The binder in this lesson covers a mostly helical surface of SdhE, an FAD assembly factor from Pseudomonadota. That surface mixes aromatic and aliphatic side chains with histidines and arginines, and takes in a few loop residues. The binder is an antibody Fv.

Target sequence: MSQVEHVLWPRNVVRWRSRRGILELDLILMPFFDAYYHHLTPDQRHLHQWLLSQADADLQKWIFRKDRDPDLDPLHLSWIDFVSESVPSPII

Starting design: VH: QVQLVQSGGGLVQPGGSLRVSCAASGFTFSDYHMDWVRQAPGKGFEWVGRSESKLDDYTTEYAASVRGRFTISRHTSEDLLYLELNTVKTEDTAVYFCAREEPLQVDEFDVHPALDIWGQGTMVTVSS VL: DIQMTQSPSSVSASVGDRVIITCRASQGVTRFLAWYQQKPGRAPRLLIYDISNLQSGVPSRFSGRGSGTEFTLTINSLQPEDFATYYCQQHYTTPLTFGGGTKVEIK

This is the structural model for those sequences.
Amino acid sequence: MSQVEHVLWPRNVVRWRSRRGILELDLILMPFFDAYYHHLTPDQRHLHQWLLSQADADLQKWIFRKDRDPDLDPLHLSWIDFVSESVPSPII
Amino acid sequence: QVQLVQSGGGLVQPGGSLRVSCAASGFTFSDYHMDWVRQAPGKGFEWVGRSESKLDDYTTEYAASVRGRFTISRHTSEDLLYLELNTVKTEDTAVYFCAREEPLQVDEFDVHPALDIWGQGTMVTVSS
Amino acid sequence: DIQMTQSPSSVSASVGDRVIITCRASQGVTRFLAWYQQKPGRAPRLLIYDISNLQSGVPSRFSGRGSGTEFTLTINSLQPEDFATYYCQQHYTTPLTFGGGTKVEIK
């Protein structure tokens, strides 16, 4: 698990990283942080930290275009789905 | 077994101060978010604030109606949760409950929190 | 803040009746919706979490349903110990907010 996070980010860093400055991503990641983050287990927070470390282009591809690399870790794929499905659908 | 036992409370004059305590037993206190919720006589519930678990450094959050006047803290070695009421007003008259947030897991990732264990309540009366 | 509106405020019922209590949120709360029972002079008791899941020790005559902003608690075949006040509560965002309560009384 070479991408297993070493230390959890402070909560304020997670919040800062959740705001991408792209409307469609912000409508998922900011509400998810507000509603779910403080309920997450340490393992789930590591998964979320992995997600927030990804480039905006990859996040948009995976979440909205449903275009997933076959090499994506199944656990990471499941986390992408959980996050994107956990908040009310944005009106676009 | 798992329980929250409250103490403190009583009569206080407007502008005064009071501390309510909540003793936890039967579970790992540091693992849980803990909340204070109050109920004015004959009324419904108002959330007062939260002390988050050790994972979130016990960070506190407050309802707007009490922010700056009330303080939530923990005595972590004694498994005690405190609510300090300062600069109290007559509208602070209520039964104060401590409660545990249980992140009830339903599926692989789903966490659905609820206030699963409540203390017995402590009456605070603010009166001249 | 998310406002929780509960109806009716009270209901008179007999043992054996079916009681339905409605809760509406001012905005979506996903599945972060719980129901509590409170008897006079006592602390609330968690009945239902995640809209429809019964807490351990809660009788199966209690059920919950709903989604998004509209939720119901149903008591099938009301029992003498069910005369109490019932509250819905959202756990989606702080401040945590409760419905105004529904008092279930003996007819």

Every structure and effect described here comes from computer prediction, not from measurement. Heavy-chain residues carry the prefix H:, light-chain residues carry L:, and residues without a prefix belong to the target. Numbering runs sequentially along each chain. Each variant is built from, and compared with, the working design: the best one so far, beginning with the starting design.

## Variant 1: H:56

Is the H:Asp56 to Ser variant predicted to out-bind the working design?

Result: No, it is predicted to fall short.

H:Asp56, in CDR-H2, forms a salt bridge with Arg45. Serine is shorter and uncharged, and with it the model cannot place the antibody reliably. The charge pair probably helps anchor this loop, so the aspartate stays.

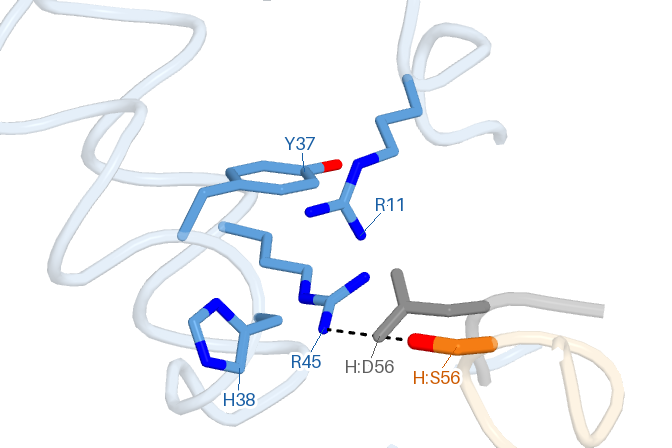
H:Asp56 to Ser near Arg11, Tyr37, His38 and Arg45, with the old side chain gray, the new one orange and target residues blue. Here and below, any dashes link polar atoms that lie close in one sampled model; a bond that most other predictions lack is treated as absent in the text.

## Variant 2: H:103, H:109, L:55 and L:92

Which way does predicted binding move with H:Pro103 to Tyr, H:Phe109 to Val, L:Gln55 to His and L:Tyr92 to Phe?

Result: Downward; modelled binding deteriorates.

No dependable complex emerges. In the working design, H:Phe109 of CDR-H3 nestles among Leu47, Leu75, Ser78, Trp79 and Phe82, a largely hydrophobic patch that valine may be too small to fill. It is the natural suspect, since H:Pro103 only grazes His39, L:Tyr92 rests on Ala35 and L:Gln55 has no steady contact, but the changes are not tested separately.

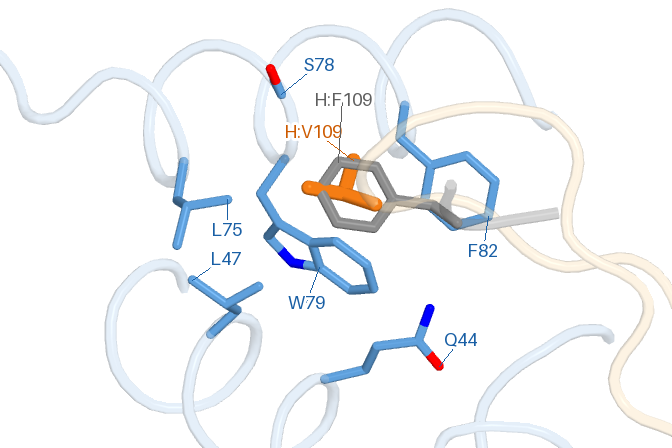
H:Phe109 to Val beside Gln44, Leu47, Leu75, Ser78, Trp79 and Phe82.

## Variant 3: H:103 and H:110

Going by the prediction, should the pairing of H:Pro103 to Ser and H:Asp110 to Ala be avoided?

Result: No, it boosts predicted binding.

Serine turns a glancing contact with His39 into a hydrogen bond. Alanine gives up the aspartate's contact with Phe82, but also removes a charge from beside an aromatic ring. Either CDR-H3 change could account for the gain, which comes even though H:Phe109 loses its backbone hydrogen bond to Gln44. Both enter the working design.

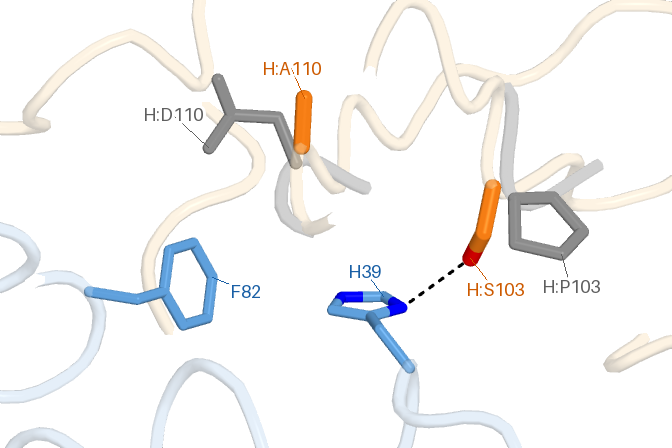
H:Pro103 to Ser and H:Asp110 to Ala, with His39 and Phe82.

## Variant 4: H:52

Would ordering H:Glu52 to Trp be expected to give you a better binder?

Result: No, the prediction is a roughly equivalent binder.

The CDR-H2 glutamate forms a salt bridge with Arg11, whereas tryptophan packs against that residue. Aromatic rings pair well with arginine, so one favorable contact plausibly replaces another. The change is not adopted here.

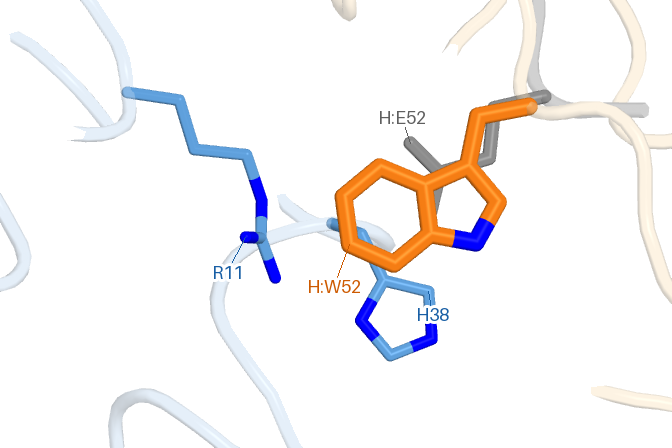
H:Glu52 to Trp next to Arg11 and His38.

## Variant 5: H:108 and H:111

In the model, can a variant with H:Glu108 to Asn and H:Val111 to Ile out-bind the working design?

Result: No, the two are computed to be about tied.

H:108 stays at the fringe, where glutamate brushes Gln44 and Leu75 and asparagine brushes only Gln44. Isoleucine keeps valine's contact with His39 and also reaches Phe82. That extra reach brings the pair no net benefit, and neither change is kept.

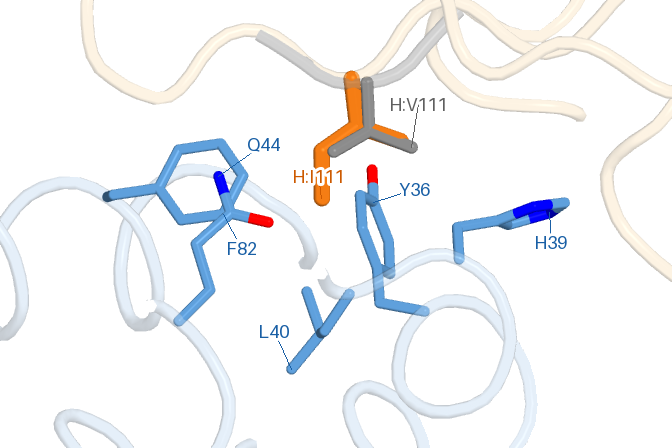
H:Val111 to Ile among Tyr36, His39, Leu40, Gln44 and Phe82.

## Variant 6: H:55 and H:108

In which direction, if any, do H:Leu55 to Tyr and H:Glu108 to Asp shift modelled binding?

Result: Downward; predicted binding weakens.

H:Leu55, in CDR-H2, packs against Pro42 and Arg45. Tyrosine keeps Pro42 but trades Arg45 for Leu8, and the shorter acid at H:108 loses its faint hold on the target. H:Arg50 and H:Glu52 gain contacts with His38, apparently too little to compensate. The working design stands.

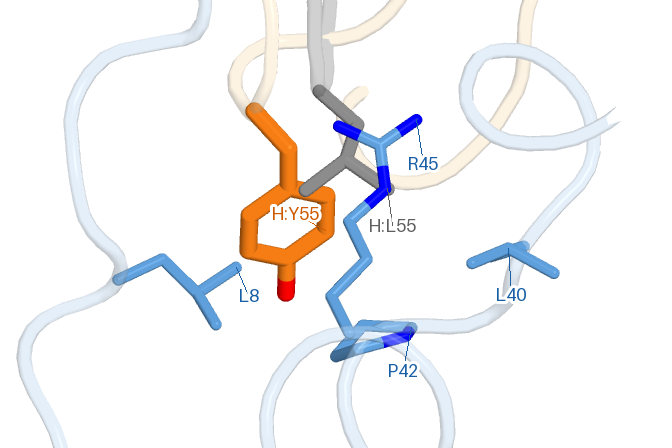
H:Leu55 to Tyr near Leu8, Leu40, Pro42 and Arg45.

## Variant 7: H:55, H:103, H:113 and L:32

Does the model advise against combining H:Leu55 to Phe, H:Ser103 to Gly, H:Pro113 to Thr and L:Phe32 to Leu?

Result: Yes, predicted binding drops.

Phenylalanine at H:55 touches Pro42 but not Arg45, and glycine loses the serine's hydrogen bond to His39. Threonine preserves the packing of H:113 on His39, while L:32, in CDR-L1, keeps Tyr36 but exchanges His39 for Ala35. L:Tyr92 also slips off Pro88. New heavy-chain contacts with His38 seem not to offset these losses, and the set is discarded.

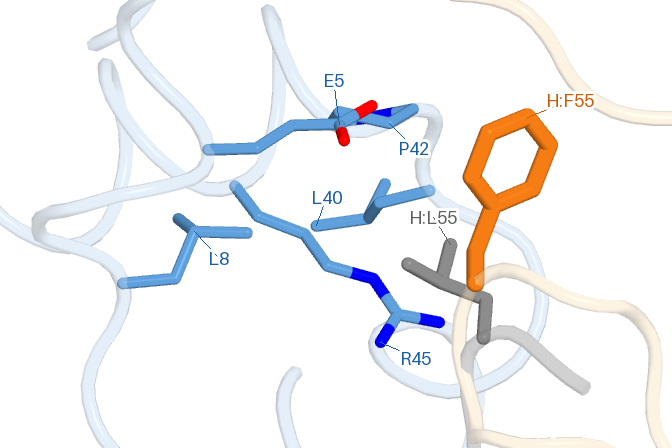
H:Leu55 to Phe with Glu5, Leu8, Leu40, Pro42 and Arg45.

## Variant 8: H:55

Would ordering H:Leu55 to Phe alone get you a better predicted binder?

Result: No, a worse one, by the model's estimate.

The ring again keeps Pro42 and loses Arg45. H:Ser103 gains a hydrogen bond to the His39 backbone and L:Phe32 picks up Ala35, yet this change is unfavorable by itself. Leucine stays; its branched shape probably fits against Pro42 and Arg45 better than a flat ring does.

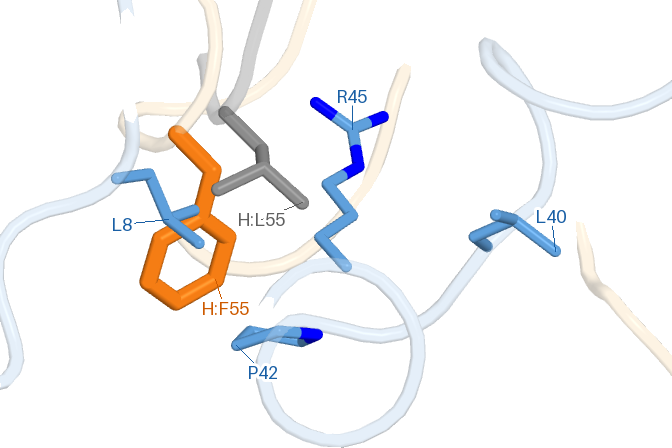
H:Leu55 to Phe beside Leu8, Leu40, Pro42 and Arg45.

## Variant 9: H:52, H:55, L:30 and L:91

Is a variant with H:Glu52 to Arg, H:Leu55 to Ala, L:Thr30 to Val and L:His91 to Gln expected to out-bind the working design?

Result: No, it falls far short in the prediction.

The model finds no convincing arrangement, so we can reason only from the old contacts. Arginine at H:52 would face Arg11 with a like charge, and alanine would remove most of the side chain that meets Pro42 and Arg45. The light-chain changes affect packing on Pro88 by L:30 and a marginal touch on His39 by L:91. None is kept.

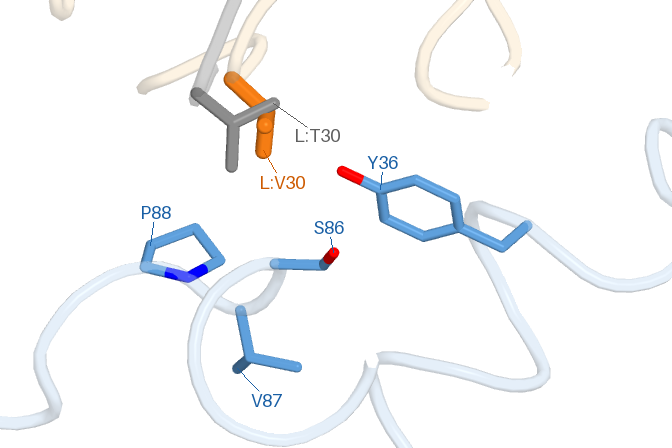
L:Thr30 to Val near Tyr36, Ser86, Val87 and Pro88.

## Variant 10: H:55 and L:92

Which way does computed binding go with H:Leu55 to Ala and L:Tyr92 to Phe?

Result: Sharply downward; predicted binding is far worse.

The antibody's placement is again uncertain. Besides shrinking H:55, this variant strips the hydroxyl from the CDR-L3 tyrosine that now packs on Ala35 and Pro88. Each change has appeared in an earlier losing combination, so neither can take the blame alone, and both are dropped.

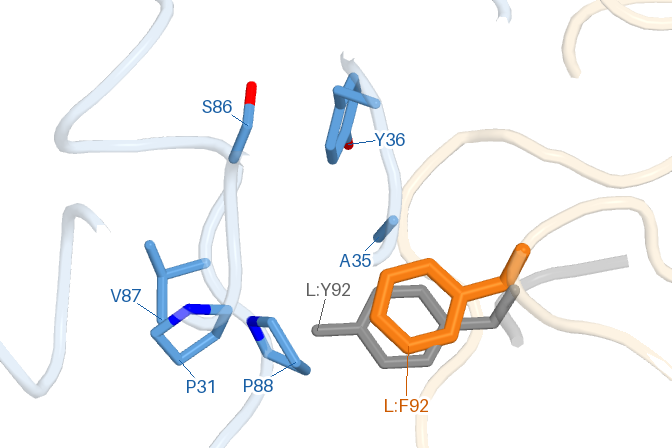
L:Tyr92 to Phe with Pro31, Ala35, Tyr36 and Pro88.

## Variant 11: H:52 and H:55

On the model's evidence, should H:Glu52 to Gly together with H:Leu55 to Val be avoided?

Result: Yes, predicted binding drops steeply.

No trustworthy binding geometry is found. Unlike tryptophan, glycine offers Arg11 nothing in place of the salt bridge, and valine may be too short to span Pro42 and Arg45. Weakening both CDR-H2 contacts at once is a likely explanation. The working design stays.

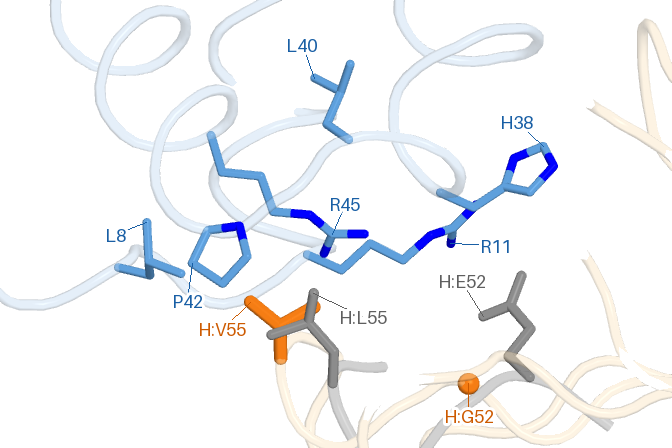
H:Leu55 to Val and H:Glu52 to Gly, near Arg11, His38, Pro42 and Arg45.

## Variant 12: H:56, H:101, L:32 and L:92

Would you expect a better binder from ordering H:Asp56 to Phe, H:Glu101 to Pro, L:Phe32 to Tyr and L:Tyr92 to Asn?

Result: No, the model predicts a far worse binder.

It also fails to settle on a complex. H:Asp56 pairs with both Arg11 and Arg45 in the working design, and phenylalanine cannot form those salt bridges. Proline may distort CDR-H3 where H:Glu101 skims His38 and His39, while the light-chain changes alter rings that cover Ala35, Tyr36, His39 and Pro88. Any of these could contribute, and all are rejected.

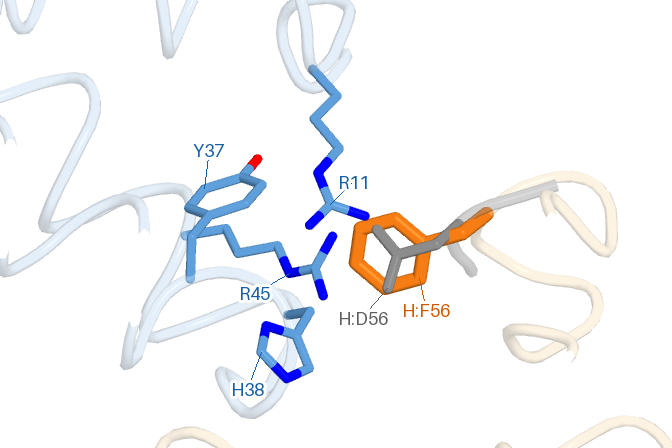
H:Asp56 to Phe near Arg11, Tyr37, His38 and Arg45, with the variant laid onto the earlier design's pose.

## Variant 13: L:28 and L:32

Can a variant with L:Gly28 to Tyr and L:Phe32 to Asp out-bind the working design in the prediction?

Result: No, its modelled binding falls short.

The new tyrosine reaches Pro88, where glycine made no steady contact, but L:Tyr92 leaves Pro88 and gains Tyr36. Aspartate packs on and hydrogen-bonds to Tyr36 while losing the phenylalanine's contact with His39. H:Ser103 gains a bond to the His39 backbone. Added hydrogen bonds may be poor payment for lost aromatic packing, and CDR-L1 stays as it was.

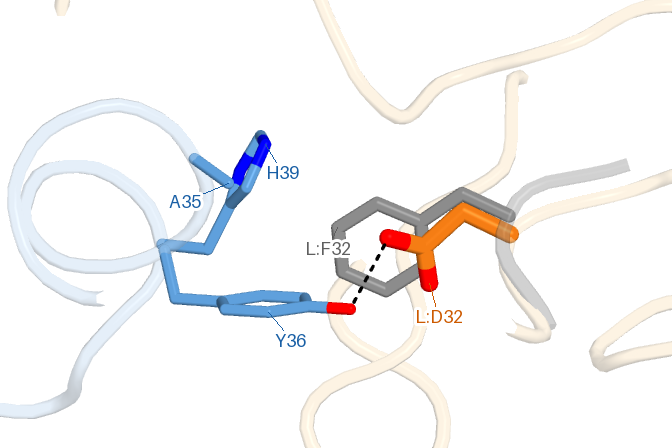
L:Phe32 to Asp beside Ala35, Tyr36 and His39.

## Variant 14: H:52, H:110, H:111 and L:91

In which direction do H:Glu52 to Trp, H:Ala110 to Trp, H:Val111 to Pro and L:His91 to Leu take predicted binding?

Result: Upward; modelled binding improves.

Where alanine had no steady contact, H:Trp110 spreads across Tyr36, Phe82, Glu85 and Ser86. H:Pro111 adds Tyr36 to valine's contact with His39, and H:Phe109 recovers its backbone hydrogen bond to Gln44. H:Trp52 replaces the salt bridge with packing on Arg11 and His38, while L:91 still only grazes His39.

Since H:Glu52 to Trp was neutral alone, broader CDR-H3 packing is a plausible source of the gain, though this variant cannot assign credit. All four changes enter the working design.

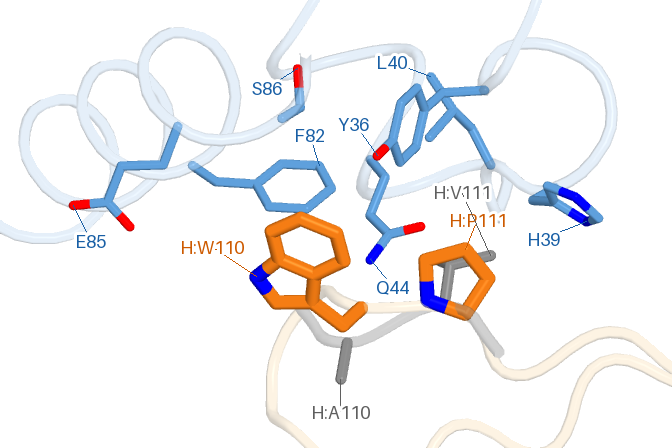
H:Val111 to Pro and H:Ala110 to Trp, among Tyr36, His39, Phe82, Glu85 and Ser86.

## Variant 15: H:50

Do the predictions suggest avoiding H:Arg50 to His?

Result: No, it boosts computed binding.

The CDR-H2 arginine packs on His38, whereas histidine makes no steady contact with the target. Elsewhere, H:Ser103 regains a hydrogen bond to His39. The contacts do not fully explain the improvement; perhaps the shorter side chain relieves crowding near H:Trp52. The change joins the working design.

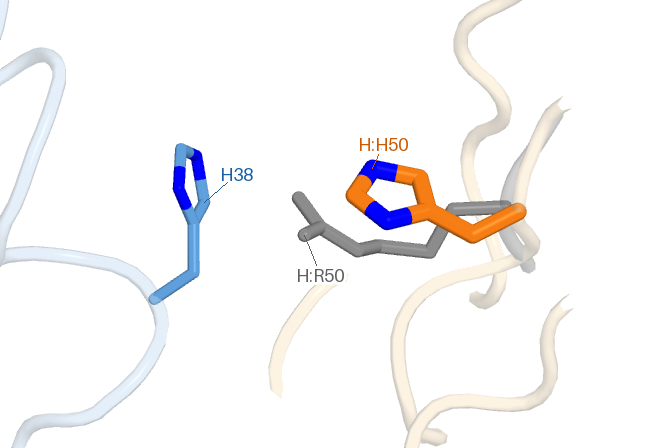
H:Arg50 to His next to His38.

## Variant 16: H:109 and L:91

Would ordering H:Phe109 to Tyr with L:Leu91 to Trp give you a better binder, as modelled?

Result: No, a far worse predicted binder.

Tyrosine keeps the backbone hydrogen bond to Gln44 and the packing on Ser78, Trp79 and Phe82, but no longer packs on Gln44, Leu47 or Leu75. Its hydroxyl may be unwelcome among the leucines. L:91 loses its slight touch on His39, which gains a hydrogen bond from H:Glu101. The bulky tryptophan could share the blame, and neither change is kept.

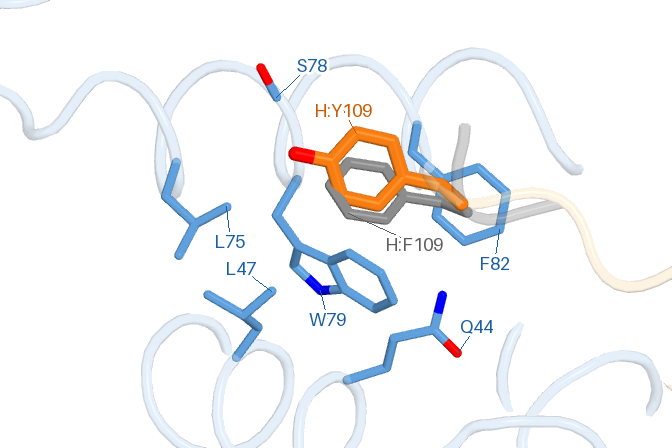
H:Phe109 to Tyr beside Gln44, Leu47, Leu75, Ser78, Trp79 and Phe82.

## Variant 17: H:111

Is the H:Pro111 to Val variant predicted to out-bind the working design?

Result: No, it is computed to fall far short.

Proline packs on Tyr36, His39 and Phe82, but the restored valine holds only His39. H:Trp110 also loses Ser86, and L:Tyr92 loses Tyr36. This single reversal shows that proline matters in the present design, probably because its rigid ring shapes the loop and positions its neighbors. Proline stays.

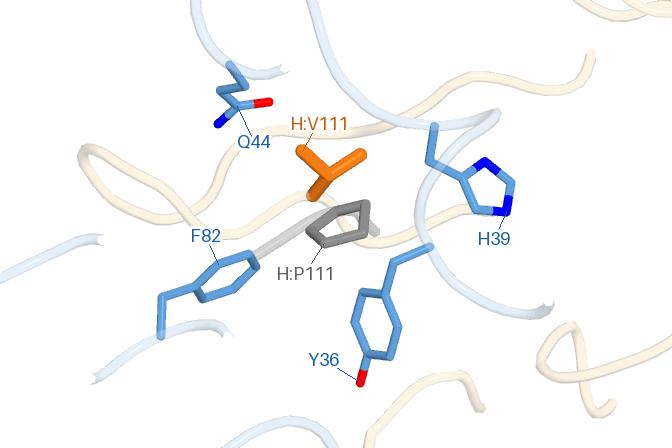
H:Pro111 to Val with Tyr36, His39, Gln44 and Phe82.

## What this target wants

The best design overall is variant 15. It carries H:Arg50 to His, H:Glu52 to Trp, H:Pro103 to Ser, H:Asp110 to Trp, H:Val111 to Pro and L:His91 to Leu. It is predicted to bind far better than the starting design, with moderate confidence in the modelled interface.

Final design: VH: QVQLVQSGGGLVQPGGSLRVSCAASGFTFSDYHMDWVRQAPGKGFEWVGHSWSKLDDYTTEYAASVRGRFTISRHTSEDLLYLELNTVKTEDTAVYFCAREESLQVDEFWPHPALDIWGQGTMVTVSS VL: DIQMTQSPSSVSASVGDRVIITCRASQGVTRFLAWYQQKPGRAPRLLIYDISNLQSGVPSRFSGRGSGTEFTLTINSLQPEDFATYYCQQLYTTPLTFGGGTKVEIK

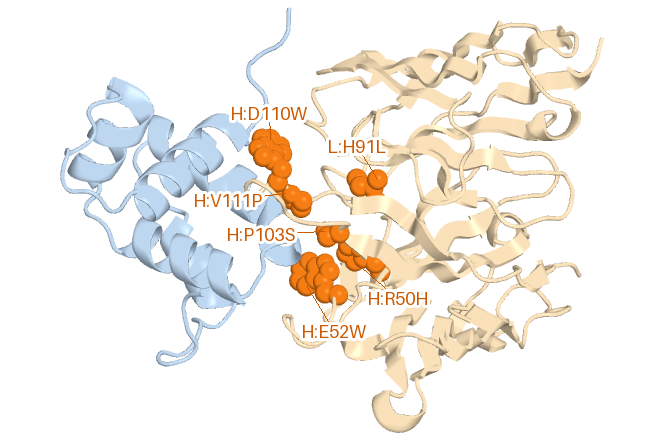
The whole final complex, with the target pale blue, the binder pale orange and the side chains that differ from the start as orange spheres.

The predictions favor a CDR-H3 with broad nonpolar contact: phenylalanine at H:109 against Leu47, Leu75, Trp79 and Phe82, tryptophan at H:110 over Tyr36, Phe82 and Ser86, and proline at H:111. Of these, only the proline is supported by a single-change test. H:Ser103 and H:Pro113 meet His39, and H:His33 bonds to the His38 backbone.

In CDR-H2, they favor an acid at H:56 for Arg45, leucine at H:55 for Pro42 and Arg45, and either glutamate or tryptophan at H:52 for Arg11. With that tryptophan in place, histidine is preferred to arginine at H:50. On the light chain, they favor keeping the rings of L:Phe32 and L:Tyr92 over Ala35, Tyr36, His39 and Pro88, although these were changed only in combinations.

The predictions disfavor removing the H:56 charge, putting a ring at H:55 and returning H:111 to valine. Shrinking H:55, placing arginine or glycine at H:52, and putting valine or tyrosine at H:109 also look risky, each having appeared only in combinations with weaker predicted binding.